Researcher: The target is a thioredoxin family protein from Flavobacteriales: MQTDKPKNTVIFIYTDWCNYCKAMENTTFKHKKIIDKLNNEYYFTMLNAEEKQDIKFCGKTFHFKPTGTNTGIQELAETLGNIDGRVSYPILVILNSKNEIIFQHSNFLNSSEMILILEKIYH

The starting nanobody is: QVQLQESGGGLVQAGGSLRLSCAASGNISSIDAYGWYRQAPGKEREFVAGIYDGDTNYADSVKGRFTISRDNAKNTVYLQMNSLKPEDTAVYYCAAFSLLYLKRYWGQGTQVTVSS

This is the structural model for those sequences.
């Protein structure tokens, strides 16, 4: 029954230095229809890929992994955001109610593209 | 494969108008959304306008001045640019997005120069 369908989870993976991430935050994520869909039809969260605190997700703890002297990645961001062996920001990930990845996309998404995605995944 | 070809760029005086066209060919049935982006010298490429299923979206800097539209019979997308400003000077790129293939296709770009 479509009206009883569990909500999927949308995760936006970003960094503080990523210009395309900032562009999406200032354009796509300010679009009223997108805000309404995310608030009403999904669970939505943002994940800083360089978060140094441990994150508990699905009964598991994910740690920050240093990759150099001043560089690193949060394990959760690497796990959810790895597309063909690469993590390139921004990343949009959609999980079903069992926290399985059902959609991944890296790079900028404009408002029309985001509306398309949110409509097709919900159905 | 999707090919996109822009046309209609050029030199125009501030306050003037220009209409860009983007002809799509190839596997066009796989395309779900079209858009226009622009890139000024020394700046990153930025979103200008998008169209999906008849719904249009615009960057704040062009709202009320630019109009995106599509002619489904000709597989062509247009950007009508009115009240042009020197700040609109850029290379304008047509883009097409396929959800099935998770891919955005780009045109070669067309130069728009707005002189004061």
């Amino acid at each position: 029954m479509q009206t009883d369908k569990p909500k999927n989870t949308v995760i936006f993976i970003y960094t503080d230095w990523c210009n395309y991430c900032k562009a999406m935050e200032n354009t796509t994520f300010k679009h009223k229809k997108i805000i309404d869909k995310l608030n009403n039809e999904y669970y939505f969260t943002m994940l800083n890929a360089e978060e140094k605190q441990d994150i508990k997700f699905c009964g598991k703890t994910f740690h920050f992994k240093p990759t150099g002297t001043n560089t690193g990645i949060q394990e959760l961001a690497e796990t959810l955001g790895n597309i063909d062996g690469r993590v390139s920001y921004p990343i949009l990930v959609i999980l079903n109610s069992k926290n399985e990845i059902i959609f991944q996309h890296s790079n900028f998404l404009n408002s029309s593209e985001m509306i398309l995605i949110l409509e097709k995944i919900y159905h | 494969q999707v090919q996109l070809q822009e046309s209609g760029g050029g030199l125009v005086q501030a306050g003037g108008s220009l209409r860009l066209s983007c002809a799509a060919s190839g596997n066009i049935s796989s395309i779900d959304a079209y858009g226009w982006y622009r890139q000024a010298p020394g700046k990153e490429r930025e979103f200008v306008a998008g169209i999906y299923d008849g719904d249009t979206n615009y960057a704040d800097s062009v709202k009320g001045r630019f109009t995106i539209s599509r002619d489904n019979a000709k597989n062509t997308v247009y950007l009508q640019m009115n009240s042009l400003k020197p700040e609109d000077t850029a290379v304008y790129y047509c883009a097409a997005f396929s959800l099935l293939y998770l891919k955005r296709y780009w045109g070669q770009g067309t130069q728009v120069t707005v002189s004061s």

Modeller: All structures and binding outcomes here are predictions from computer-generated interfaces, not measurements.

Researcher: Can the Y52→R + L102→T variant out-bind the starting design, our first template?

Modeller: No, it is predicted to fall short. In CDR2, Y52 lies against target S112, I115 and L116 and hydrogen-bonds to E119. Arginine makes a salt bridge with E119 but leaves I115, while T102 in CDR3 still touches target F103. Binder R45 gains a backbone hydrogen bond to target Y20, but Y37 loses its bond to target N110, and G50 and I51 lose theirs to target S112. Those losses may outweigh the gains.

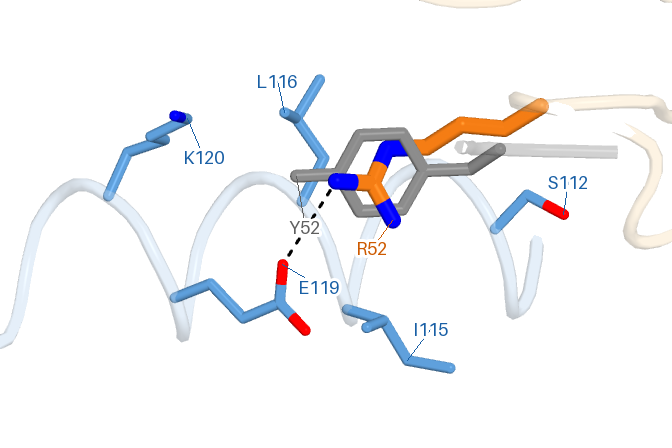
Y52→R near target I115, L116 and E119, with the old side chain gray, the new one orange and target residues blue. In every panel, a dashed line is a polar contact in that particular model; a bond that most other predictions lack is treated as absent in the text.

Researcher: Is it correct that N57→H + R104→Y outperforms the template?

Modeller: No, it is predicted to underperform badly. N57 hydrogen-bonds to target H31 and S112 and rests against S111. R104 bonds to the backbone of target F108 and forms a salt bridge with E113, which uncharged tyrosine cannot do. The variant has no reliable placement, and either mutation could be responsible.

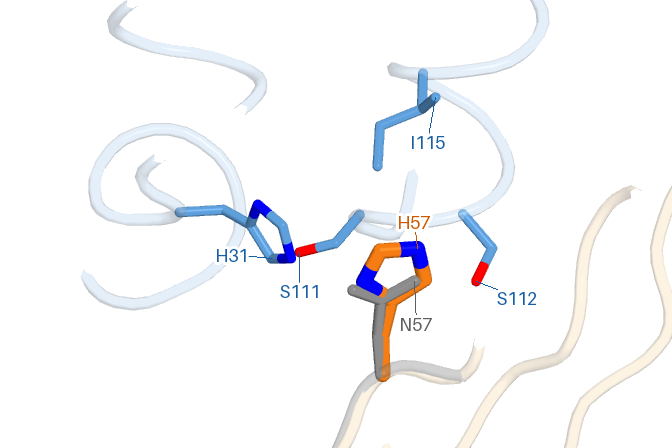
N57→H laid onto the template's pose, near target H31, S111 and S112.

Researcher: Would D32→N + N57→K make a stronger or weaker binder?

Modeller: Much weaker, by prediction, with no dependable binding mode. D32, in CDR1, touches target L116, and asparagine is similar in size. I suspect the long, charged lysine more, since it replaces a compact hydrogen-bonding residue.

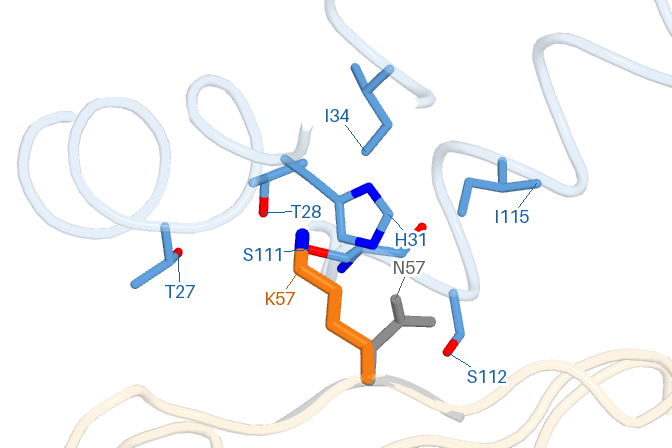
N57→K superimposed on the template's pose, near target T28, H31 and S112.

Researcher: Can N57→V + Y101→A out-bind the template?

Modeller: No, its computed binding falls short. Valine still touches target S111, but its side chain cannot hydrogen-bond to H31 or S112, and binder G50 also loses its bond to S112. Neither tyrosine nor alanine at 101 makes steady contact, so position 57 is the likelier cause.

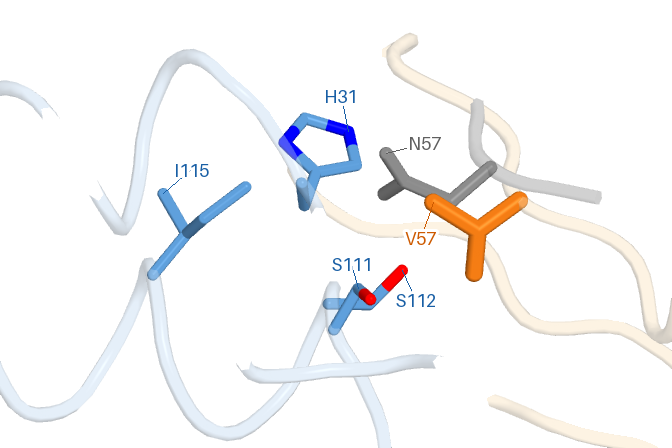
N57→V beside target H31, S111 and S112.

Researcher: Is it fair to say D32→N + N57→D outperforms the template?

Modeller: No, it underperforms in the prediction. N32 stays against target L116. D57 touches target H31 and S111, but hydrogen-bonds to S111 in place of H31 and S112, perhaps because aspartate lacks asparagine's donor group. The lysine trial also carries D32→N, so aspartate is the better tolerated of those two at 57.

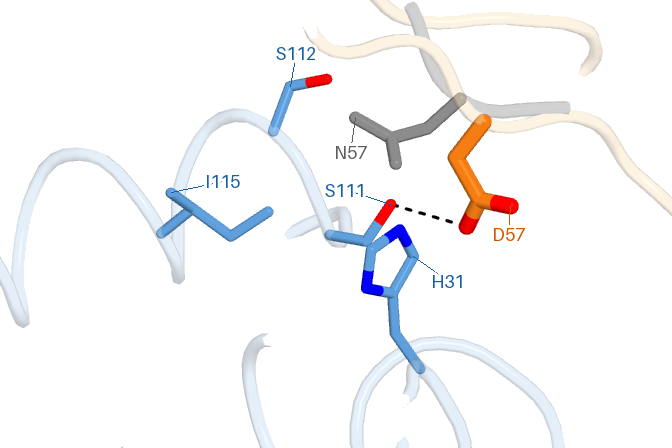
N57→D beside target H31, S111 and S112.

Researcher: With F97→L + R104→Q, would you call the binder stronger or weaker?

Modeller: Far weaker in the modelling, and its position on the target is uncertain. The F97 ring lies against target H105, L109, E113 and L116. Leucine probably fills that space less well, while glutamine removes the charge facing E113. This trial cannot separate the effects.

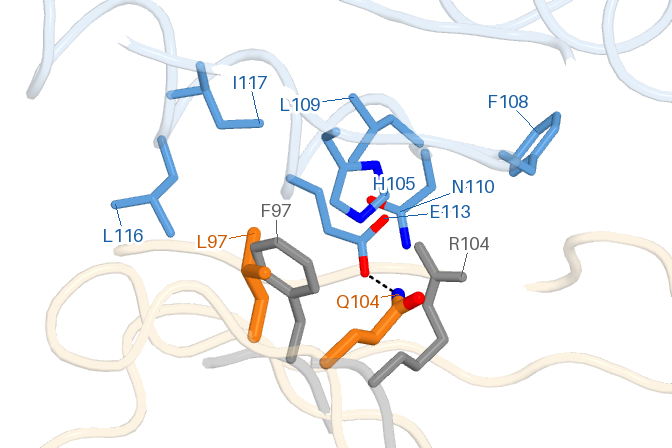
F97→L + R104→Q among target H105, F108, E113 and L116.

Researcher: Can G50→T + L102→M bind better than the template?

Modeller: No, it is predicted to fall far short, without a convincing pose. G50 makes a backbone hydrogen bond to target S112, a close approach that a side chain might obstruct. Methionine keeps position 102 hydrophobic opposite target F103 and seems the milder change.

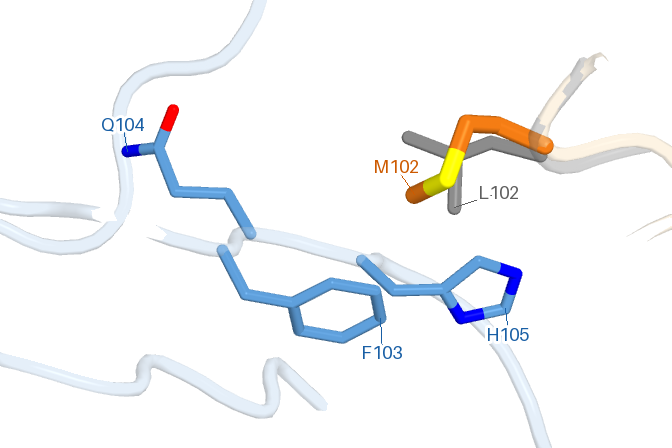
L102→M laid onto the template's pose, beside target F103, Q104 and H105.

Researcher: Does F97→R + R104→A outperform the template?

Modeller: No, predicted binding is far worse, and no clear arrangement emerges. Arginine puts a charge where F97 meets target L109 and L116, and alanine can neither pair with target E113 nor reach the F108 backbone. Both changes plausibly hurt.

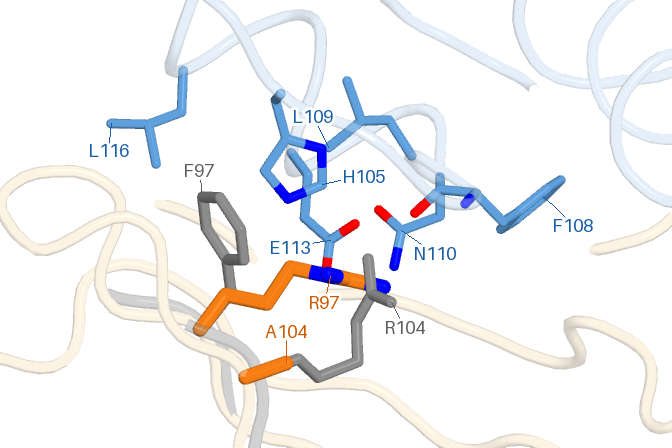
F97→R + R104→A overlaid on the template's pose, near target F108, L109, E113 and L116.

Researcher: Would N57→K + R104→E strengthen or weaken binding?

Modeller: It is expected to weaken it greatly. There is no trustworthy pose to inspect, but glutamate at 104 would likely repel target E113, and lysine again removes the amide that bonds to target H31 and S112.

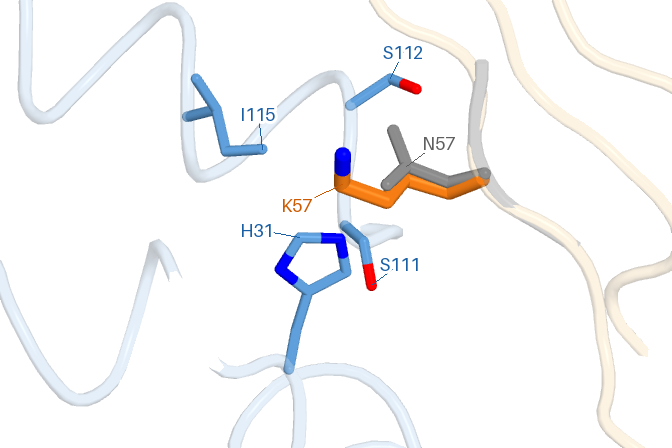
N57→K placed on the template's pose, near target H31, S112 and I115.

Researcher: Can L102→N + K103→E out-bind the template?

Modeller: Yes, it is predicted to. Leucine only rests against target F103. Asparagine keeps that contact and adds hydrogen bonds to the target's Q104 backbone and H105, while binder F97 gains contact with target I117. An amide seems well suited to the polar groups along this strand. Binder residue 103 has no steady contact before or after, though its charge reversal could contribute. This variant becomes the template.

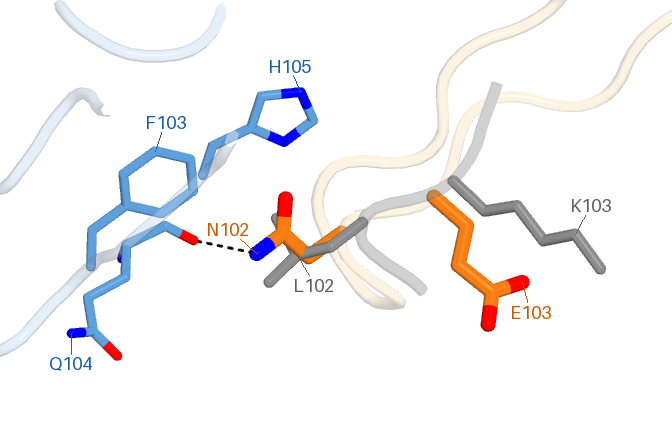
L102→N + K103→E with target F103, Q104 and H105.

Researcher: Is it correct that D32→E + I51→L outperforms this new template?

Modeller: No, predicted performance is on par. The longer E32 still touches target L116 and reaches K120 for a salt bridge, while L51 preserves the backbone bond to target S112. Binder L99 picks up target I117, but F97 leaves target H105. Gains and losses may cancel, and neither mutation is kept.

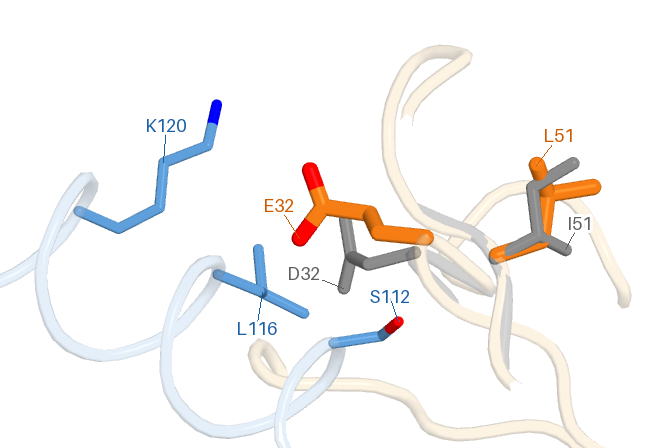
D32→E + I51→L near target S112, L116 and K120.

Researcher: Would D32→W + G50→L give a stronger or weaker binder?

Modeller: A far weaker one, by prediction, that cannot be placed with confidence. Tryptophan adds bulk beside target L116, and leucine adds it where glycine approaches target S112. Crowding against that helix is a plausible explanation.

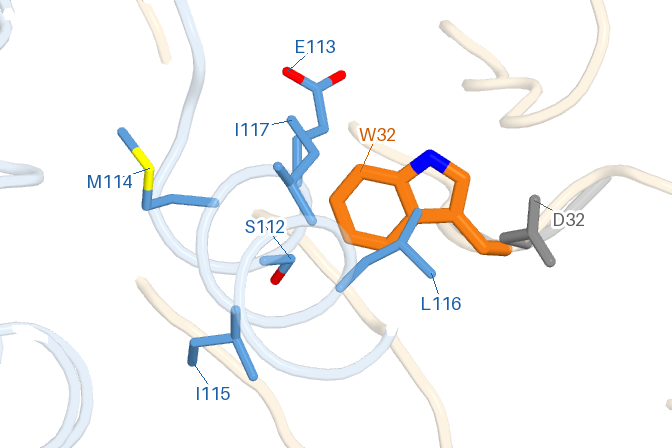
D32→W laid onto the template's pose, near target S112, E113 and L116.

Researcher: Can G50→N + F97→Y beat the template?

Modeller: No, modelled binding falls far short, and the pose is unresolved. Position 50 again acquires a side chain near target S112. Tyrosine keeps the ring at 97 but adds a hydroxyl that may be awkward beside target L116 and I117. The glycine change prevents judging it alone.

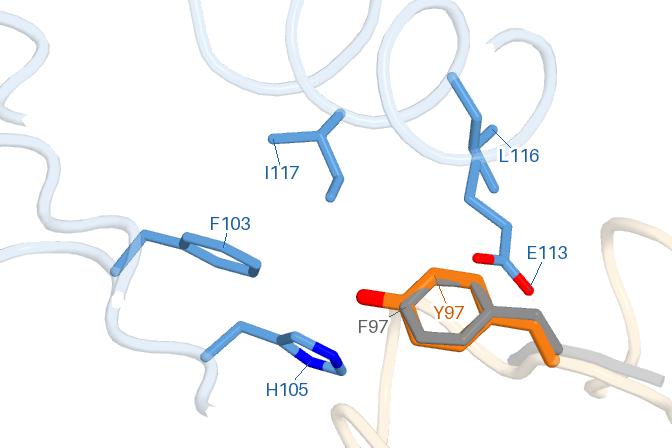
F97→Y among target H105, E113, L116 and I117.

Researcher: Is it fair to say D55→Y + N102→L outperforms the template?

Modeller: No, it is predicted to underperform by a wide margin. Y55 trades a salt bridge with target K33 for contact with I115. L102 still touches target F103 but gives up the bonds to Q104 and H105, and binder N57 loses its bond to target H31. The added hydrophobic surface apparently fails to replace those polar contacts.

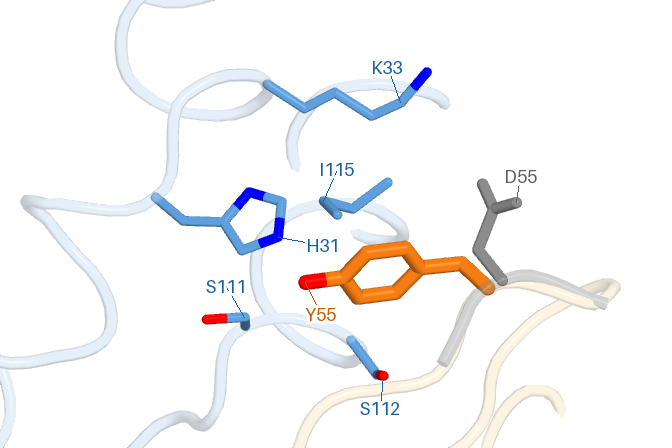
D55→Y near target H31, K33 and I115.

Researcher: With Y101→E + R104→K, would you call the result stronger or weaker?

Modeller: Stronger, according to the prediction. Lysine keeps arginine's bond to the target F108 backbone and its salt bridge with E113, suggesting that either positive side chain serves. Position 101 still makes no steady contact. The contacts therefore do not explain the gain, and both mutations pass into the template.

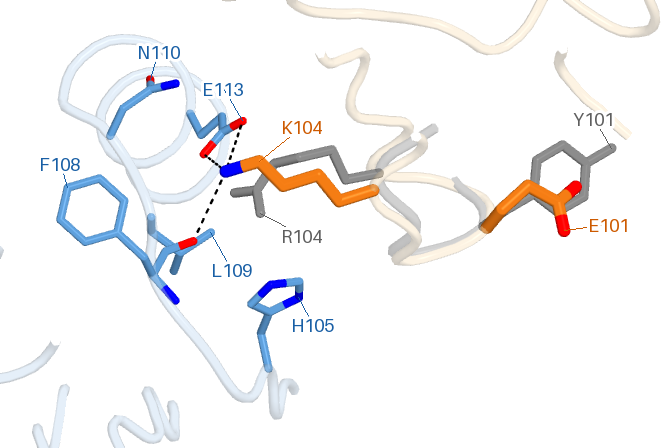
Y101→E + R104→K with target F108, N110 and E113.

Researcher: Can D32→M + N57→Y out-bind that template?

Modeller: No, it is expected to fall far short, and its docking is uncertain. Methionine could plausibly lie against target L116, but tyrosine is probably too large for asparagine's place by target H31 and S112.

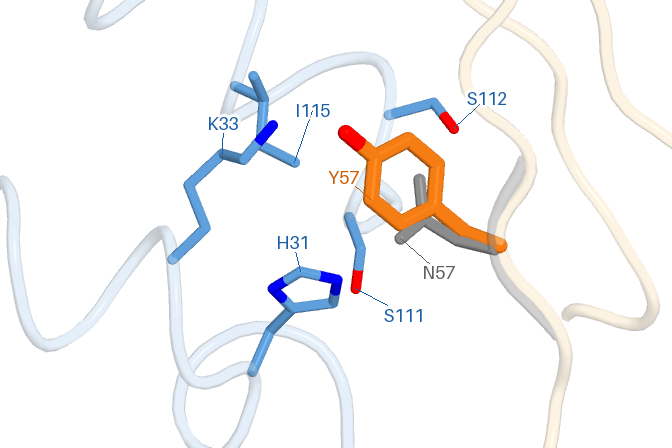
N57→Y superimposed on the template's pose, near target H31, S111 and S112.

Researcher: Does N102→L + K104→R outperform the template?

Modeller: No, its computed binding is much poorer. Arginine makes the same contacts as lysine, but leucine again forfeits the bonds to target Q104 and H105, and binder F97 loses touch with H105. That points toward N102 mattering, without isolating it.

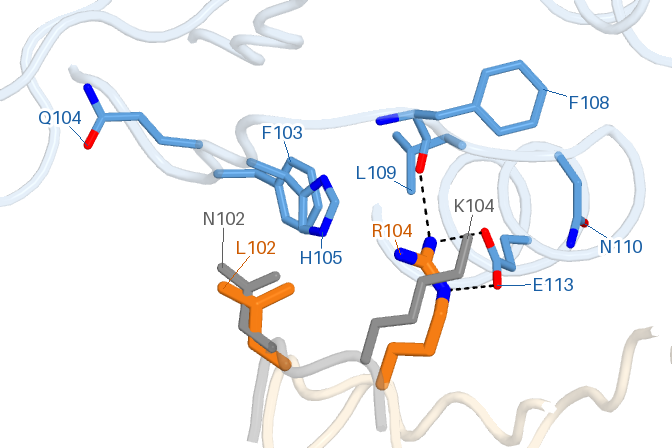
N102→L + K104→R near target Q104, H105, F108 and E113.

Researcher: Which design is best overall?

Modeller: The one carrying Y101→E + L102→N + K103→E + R104→K. It is predicted to bind far better than the start, with a confidently modelled interface.

Its sequence is: QVQLQESGGGLVQAGGSLRLSCAASGNISSIDAYGWYRQAPGKEREFVAGIYDGDTNYADSVKGRFTISRDNAKNTVYLQMNSLKPEDTAVYYCAAFSLLENEKYWGQGTQVTVSS

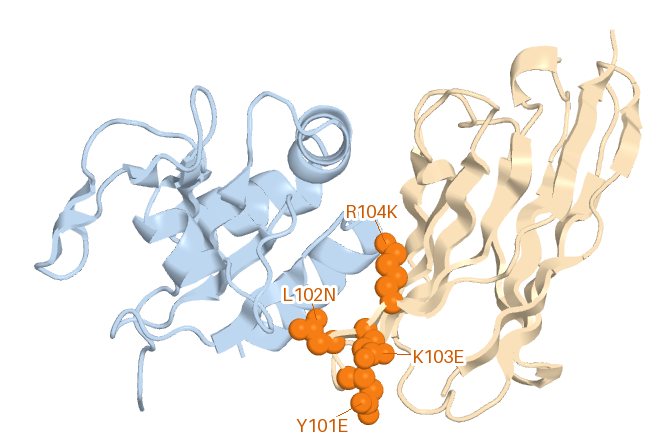
The final complex, with the target pale blue, the binder pale orange and side chains that differ from the start as orange spheres.

Researcher: What does this target want from a binder?

Modeller: Since the mutations come in pairs, preferences at single positions are inferences. In CDR2, the predictions favor glycine at 50 and asparagine at 57 beside target S112, tyrosine at 52 along the helix, and aspartate at 55 facing target K33. In CDR3, they favor phenylalanine at 97 against target L116 and I117, asparagine at 102 bonding to the target strand, and a positive residue at 104 facing target E113, with lysine in the best design.

That design also has glutamates at binder 101 and 103, neither in steady contact. Binder L99 against the helix, framework Y37 and F47 over target F108, and E44 at target N19 support the interface but are never varied.

The predictions argue against adding a side chain at 50, replacing N57 (especially with something larger), exchanging F97, returning 102 to leucine, or removing the positive charge at 104.